Redesigning a minibinder against LPS-assembly lipoprotein

The target is LPS-assembly lipoprotein from Pseudomonadota.

Target sequence: MSSSDKTFPRRGCPPTPSLPHTGGRAALSRRAVLLAPLALAACGFTPAYAPGGAATALLGTVRAQDPTDKNGFDLVERLEERLGRPENHRYDLAYTITTEAVGVGITTENDITRYNLKGVIDYTLSDRATGERLAGGRVQSFTAYSATGSTVAGLAAEEDAAYRLMRILADQITARLIAVSPSLP

Starting binder sequence: GGVVFEMLRRNLREVLDFVREKLGLRDVRVIREGPEYAEIEVDVEEEWQIRLIYRIIRRLAAQ

Folding the sequences together gives this model.
Amino acid sequence: MSSSDKTFPRRGCPPTPSLPHTGGRAALSRRAVLLAPLALAACGFTPAYAPGGAATALLGTVRAQDPTDKNGFDLVERLEERLGRPENHRYDLAYTITTEAVGVGITTENDITRYNLKGVIDYTLSDRATGERLAGGRVQSFTAYSATGSTVAGLAAEEDAAYRLMRILADQITARLIAVSPSLP
Amino acid sequence: GGVVFEMLRRNLREVLDFVREKLGLRDVRVIREGPEYAEIEVDVEEEWQIRLIYRIIRRLAAQ
């Protein structure tokens, strides 16, 4: 009945696999020190800062289309956090955002208790100078929110879910662009 | 309510077009037009719209 409610944990950071040691305290502290930096590097940090990495060549080169709604604004804000704010960009990134709320939890009285906000983004990366399509794809994800509470609380929950969803989708687009960046002109 | 935005005079038309046509905010008034700067008042009800308009103004100012 309540065993499936942990499907979608959130905070933008995966739980560090804190390594609880099963043995001696001195050995744990030394190994925990070595493992802690690796865990911190994986949380919310992109390889865009690694010297010689593929993402370094992409930094500051991508201009996302100007947004015209809140979802677009949140998407572009996250993209610029990851890819840098372009000043004299080489690539244009176009996108189309579609979202849908889907009820996923019900009570024994058939009342919906939870929703997944599903998001799909189709994106295209083009050469600024020629207009040539260089890359593109479709990313999708979802975030959960509670249907319980007042109308005001429900609207706030959906808005928060949409905000978190846009950040997840932006990170997926970023990863896709980094993966193809060695083949870009 | 009404929020006031300042921009370079040369960018006034493009900012008005963005606010009216792209954001669909039709309650927009030019309240001052000086030699170098202009000011508009926009009926903005959400904080993200304020931040977006500033982003556009900053982008246009930088070219």

All structures here are computed, so every effect on binding is a prediction rather than a measurement.

Trial 1 makes the replacement I56V in the starting binder, our first reference. Ile56, in the binder's second helix, rests against the target's Asp66. The change is predicted to diminish binding. No reliable placement on the target emerges, so the cause is uncertain, though this arrangement may depend on the extra carbon of isoleucine.

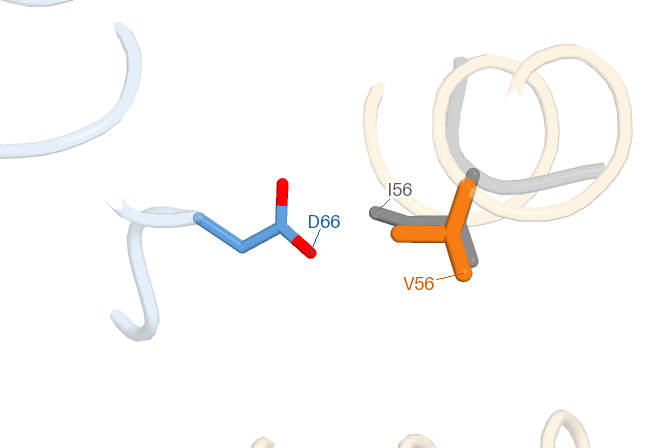
I56V beside the target's Asp66, with the old side chain in gray, the new one in orange and the target residue in blue. The close-ups each come from a single predicted structure, whose polar contacts are dashed; only those that persist from model to model count as bonds in the text.

Trial 2 combines F18H+L52F. Phe18, in the first helix, grazes the target's Asp66 and Pro67, while Leu52, in the second, lies against its Pro67 and Phe73. The pair is predicted to destabilize the complex greatly, and the binder's position becomes uncertain. A ring at 52 may crowd the interface, or polar histidine may suit 18 poorly.

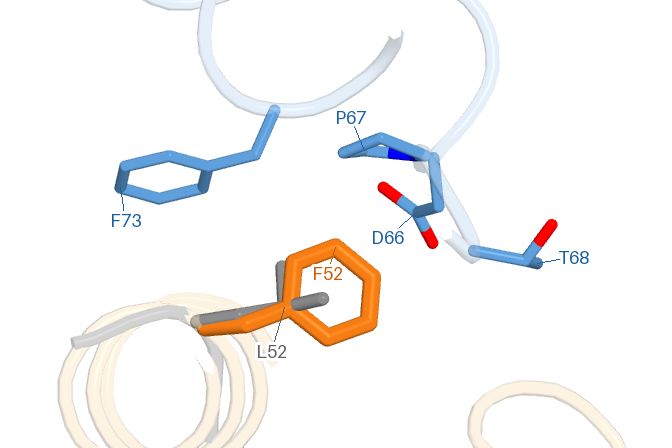
L52F overlaid on the earlier pose, with target residues Asp66, Pro67, Thr68 and Phe73.

Trial 3 tries V42F+R59Y. Val42, in the third strand, has no lasting target contact. Arg59, in the second helix, forms a salt bridge with the target's Asp66 but also lies near its positive Arg63. By the score, the variant is far inferior, and it has no dependable bound structure. Losing the bridge may outweigh any relief from repulsion, or Phe42 may disturb the binder's fold.

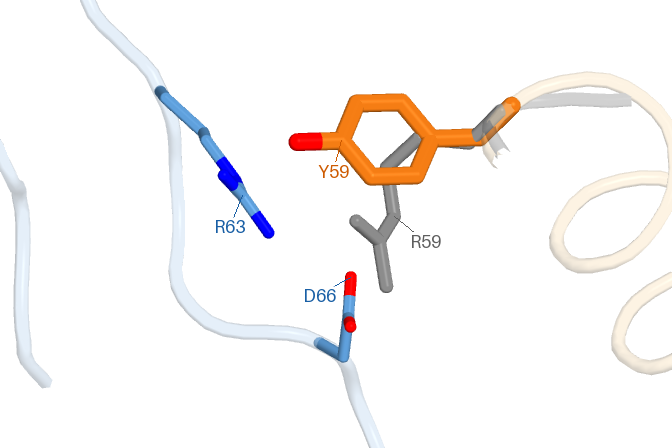
R59Y superimposed on the earlier pose, near the target's Arg63 and Asp66.

Trial 4 introduces N11D at a first-helix asparagine that makes no consistent contact with the target. Predicted binding is essentially unchanged, and the reference stays. Asp11 does not engage the target either, which probably explains why the added charge matters so little.

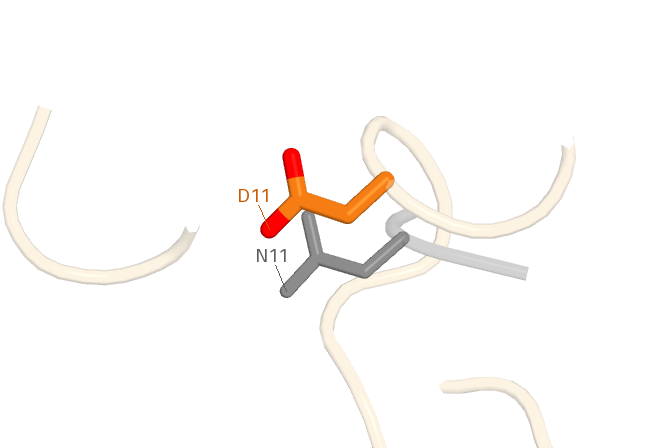
N11D, with no target residue near enough to show.

Trial 5 pairs F18W+R26L. Phe18 lightly brushes the target's Asp66 and Pro67, and Arg26 sits in a binder loop with no regular target partner. The result is inferior by the score. Its contacts cannot be read with confidence, so both the larger ring and the lost charge remain possible causes.

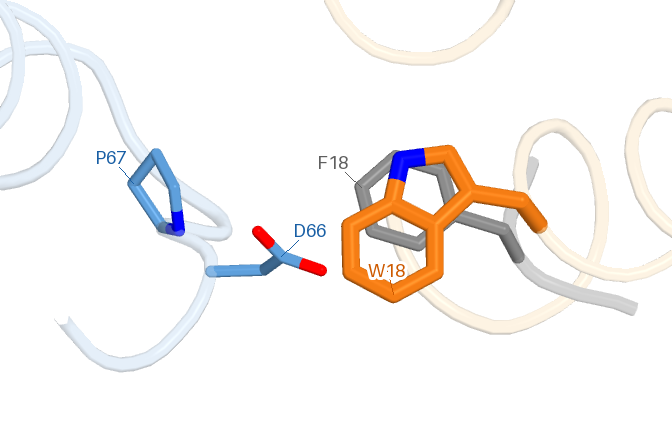
F18W next to the target's Asp66 and Pro67.

Trial 6 places W48H+R51H in the second helix. Trp48 covers the target's Asp69, Lys70 and Phe73, while Arg51 leans on that same Phe73 and forms a salt bridge with the target's Glu77. Binding is predicted to diminish sharply, with no convincing bound arrangement. The histidines plausibly supply neither the broad surface of tryptophan nor the reach of arginine, though their effects cannot be separated.

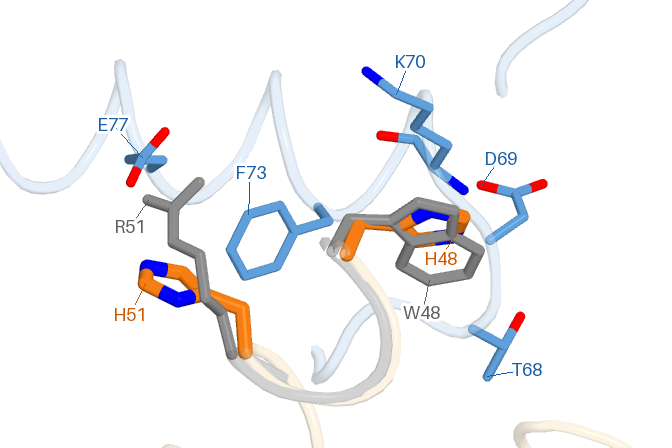
W48H+R51H overlaid on the earlier pose, with target residues Thr68, Asp69, Lys70, Phe73 and Glu77.

Trial 7 makes R51K+L52V. Both old residues touch the target's Phe73, with Arg51 also reaching its Glu77 and Leu52 its Pro67. Together the replacements are predicted to stabilize the complex, and this variant becomes the reference. Lys51 keeps Phe73 but gives up the salt bridge, and Val52 keeps both partners. The binder shifts, bringing Phe18 against the target's Asp66 and Thr68, and Trp48 against Thr68 too. Smaller side chains may let it settle more snugly on this target loop, although neither replacement can take the credit alone.

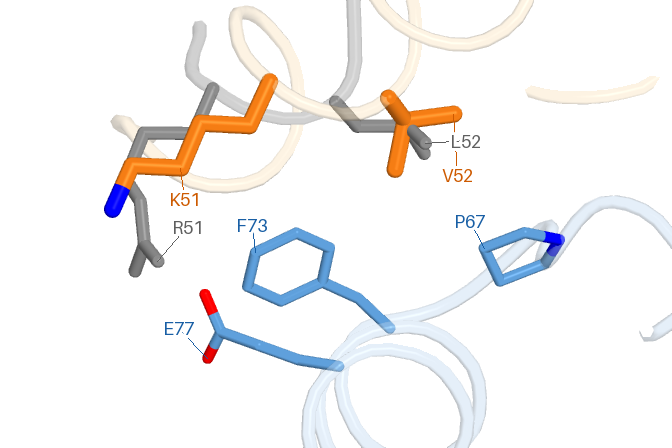
R51K+L52V with the target's Pro67, Phe73 and Glu77.

Trial 8 applies V52Y to the valine lying against the target's Pro67 and Phe73. This is predicted to destabilize the complex severely. No trustworthy placement remains, suggesting that the site has too little room for an aromatic ring, a reading that also fits the variant containing Phe52.

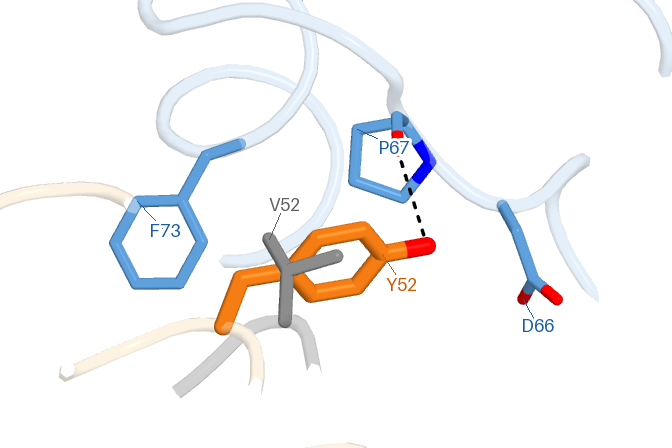
V52Y among target residues Asp66, Pro67 and Phe73.

Trial 9 tests K22Y in the first helix, where Lys22 only just reaches the target's Thr68. The variant is far inferior by the score, and its binding geometry is unresolved. So faint an original contact does not explain so large a loss.

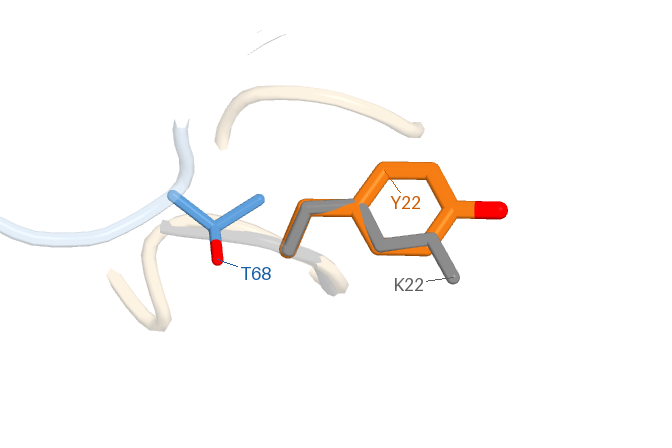
K22Y superimposed on the earlier pose, beside the target's Thr68.

Trial 10 makes R55G in the second helix. In the reference, Arg55 hydrogen-bonds to the backbone of the target's Ala64 and forms salt bridges with its Asp66 and Glu80. The replacement is predicted to diminish binding greatly, leaving no well-defined complex. Glycine has no side chain to make these links and also tends to loosen helices, and both effects probably contribute.

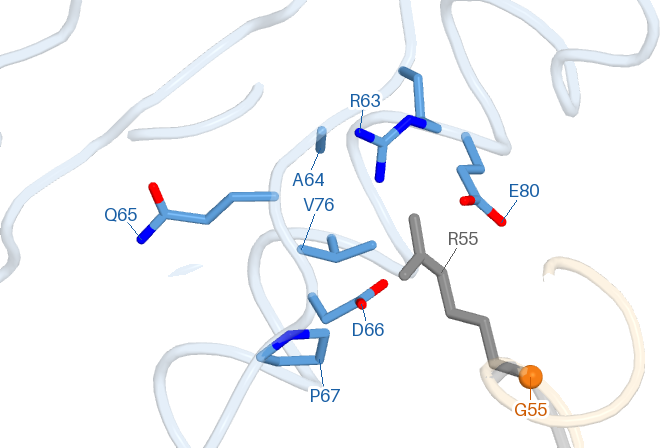
R55G overlaid on the earlier pose, with target residues including Ala64, Asp66, Val76 and Glu80.

Trial 11 combines K22L+V52L. Lys22 skims the target's Thr68, and Val52 meets its Pro67 and Phe73. The complex is predicted to be strongly destabilized. Leu22 now presses on Thr68 and Leu52 retains both partners, but the binder moves: Phe18 leaves the target's Asp66 and Thr68, and Trp48 also leaves Thr68. These are the very contacts gained in trial 7, hinting that leucine at 52 props the binder away from the loop, though Leu22 may share the blame.

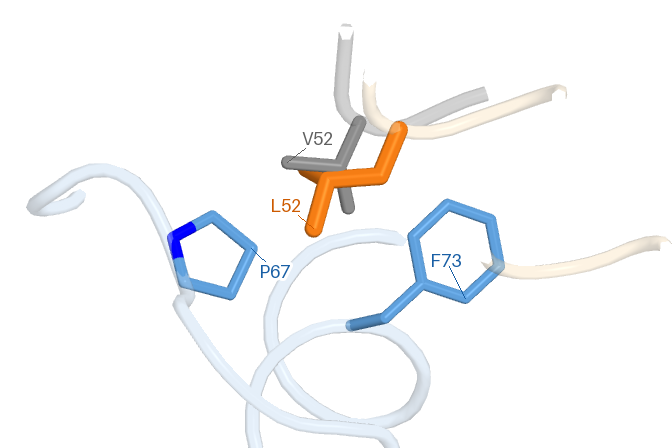
V52L against the target's Pro67 and Phe73.

Trial 12 introduces N11D+Y54R. Neither Asn11 in the first helix nor Tyr54 in the second holds a persistent target contact. The pair is predicted to boost binding and joins R51K+L52V in the new reference. The binder shifts, yet neither new residue engages the target, so direct contacts do not explain the gain. The neutral result of N11D alone points toward Arg54, but that test used a different reference and cannot settle the matter.

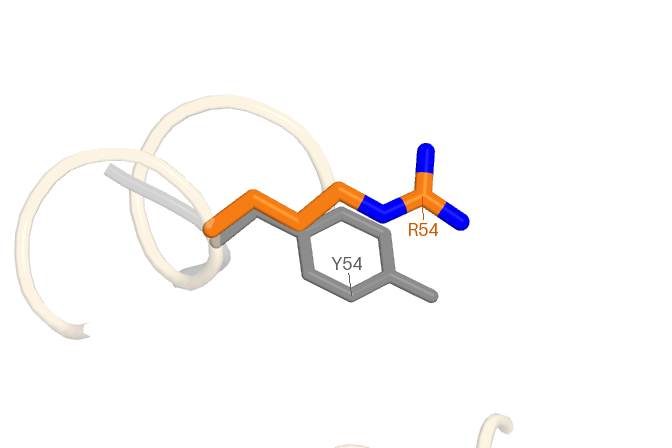
Y54R, with no target residue within drawing distance.

Trial 13 tries F18Y+V52L. Phe18 now rests on the target's Asp66 and Thr68, and Val52 on its Pro67 and Phe73. By the score, this combination is much inferior. Tyr18 makes a hydrogen bond to the backbone of Pro67, and Leu52 keeps the valine's partners. Elsewhere, Trp48 loses the target's Thr68, and Arg55 loses both its hydrogen bond to the target's Ala64 and its contact with Val76. One new bond apparently cannot repay these losses. Trp48 also lost Thr68 in trial 11, which casts further suspicion on Leu52.

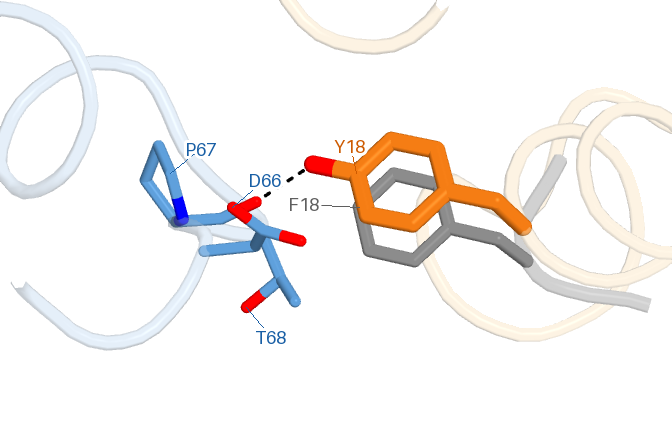
F18Y with target residues Asp66, Pro67 and Thr68.

Trial 14 makes K22R+K51R, preserving both charges. Lys22 grazes the target's Thr68, and Lys51 lies along its Phe73. The replacements are predicted to diminish binding substantially. Arg22 sits against Thr68, while Arg51 keeps Phe73 and restores the salt bridge to the target's Glu77. These contacts do not account for the loss, and they show that a design can gain a salt bridge yet fare worse overall.

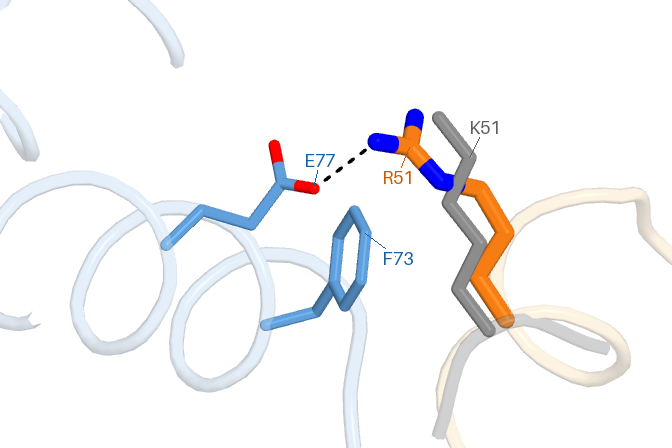
K51R near the target's Phe73 and Glu77.

Trial 15 applies I56V to the present reference, in which Ile56 makes only glancing contact with the target's Asp66. The variant is superior by the score and becomes the reference. Val56 nestles against Asp66, so the shorter side chain seems to suit the binder's shifted position. The same replacement was unfavorable in trial 1, a reminder that its value depends on the surrounding design.

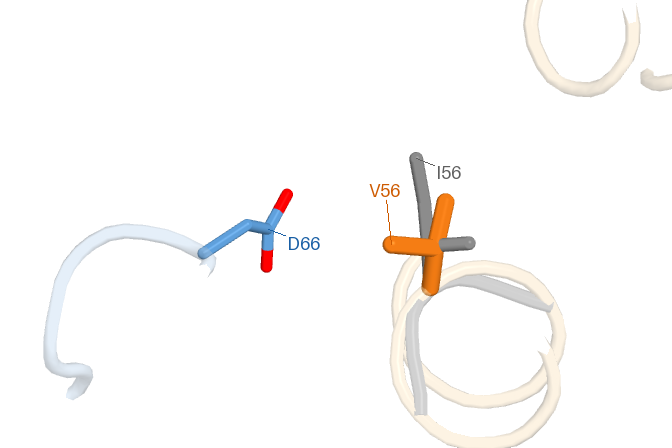
I56V beside the target's Asp66, with the old binder overlaid on the new pose.

Trial 16 tests K22T, replacing the lysine that brushes the target's Thr68. It is predicted to destabilize the complex markedly. Thr22 settles against Thr68, but Phe18 loses the target's Asp66 and Thr68. Arg55 gains contact with the target's Pro67 while coming close to its positive Arg63. As may have happened with leucine and arginine, closer contact at 22 seems to cost more than it offers, here perhaps through lost aromatic packing and added repulsion.

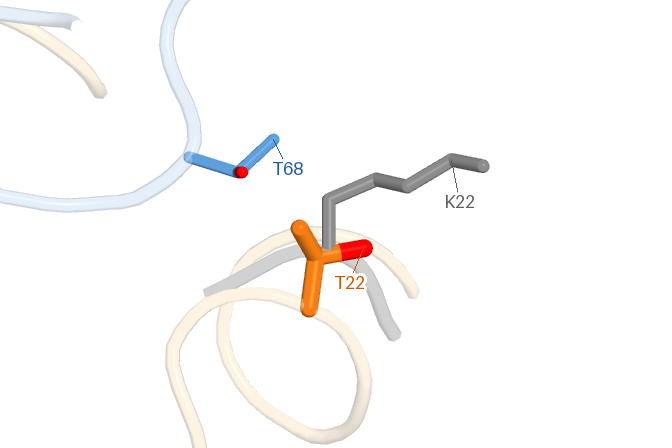
K22T next to the target's Thr68.

The best design overall is the one from trial 15, carrying N11D+R51K+L52V+Y54R+I56V. It is far superior to the start by the score, and its interface is modeled with confidence.

Final binder sequence: GGVVFEMLRRDLREVLDFVREKLGLRDVRVIREGPEYAEIEVDVEEEWQIKVIRRVIRRLAAQ

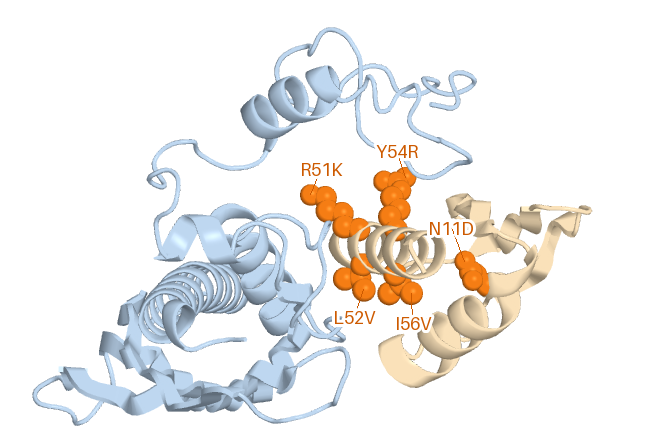
The whole final complex, with the target in pale blue, the binder in pale orange and side chains that differ from the start as orange spheres.

The predictions favor a binder that fits closely against the target's loop from Asp66 to Asp69 and the adjoining helix around Phe73. On the binder, that means aromatic surface at Phe18 and Trp48, with Leu23 joining them against the target's Thr68. Compact valine at 52 is favored together with lysine at 51, and valine suits 56 once the other replacements are present. Position 55 calls for the reach and charge of arginine, which links the target's Ala64 backbone, Asp66 and Glu80. The binder's Arg59 adds a bridge to Asp66, while its Asp11 and Arg54 help as a pair without steady target contact.

The same predictions argue against bulk at binder position 52, stripping away Arg55 or replacing Lys22, and no variant that altered Phe18 or Trp48 fared well. They also discourage gaining a single new contact at the expense of the broader fit against the target loop.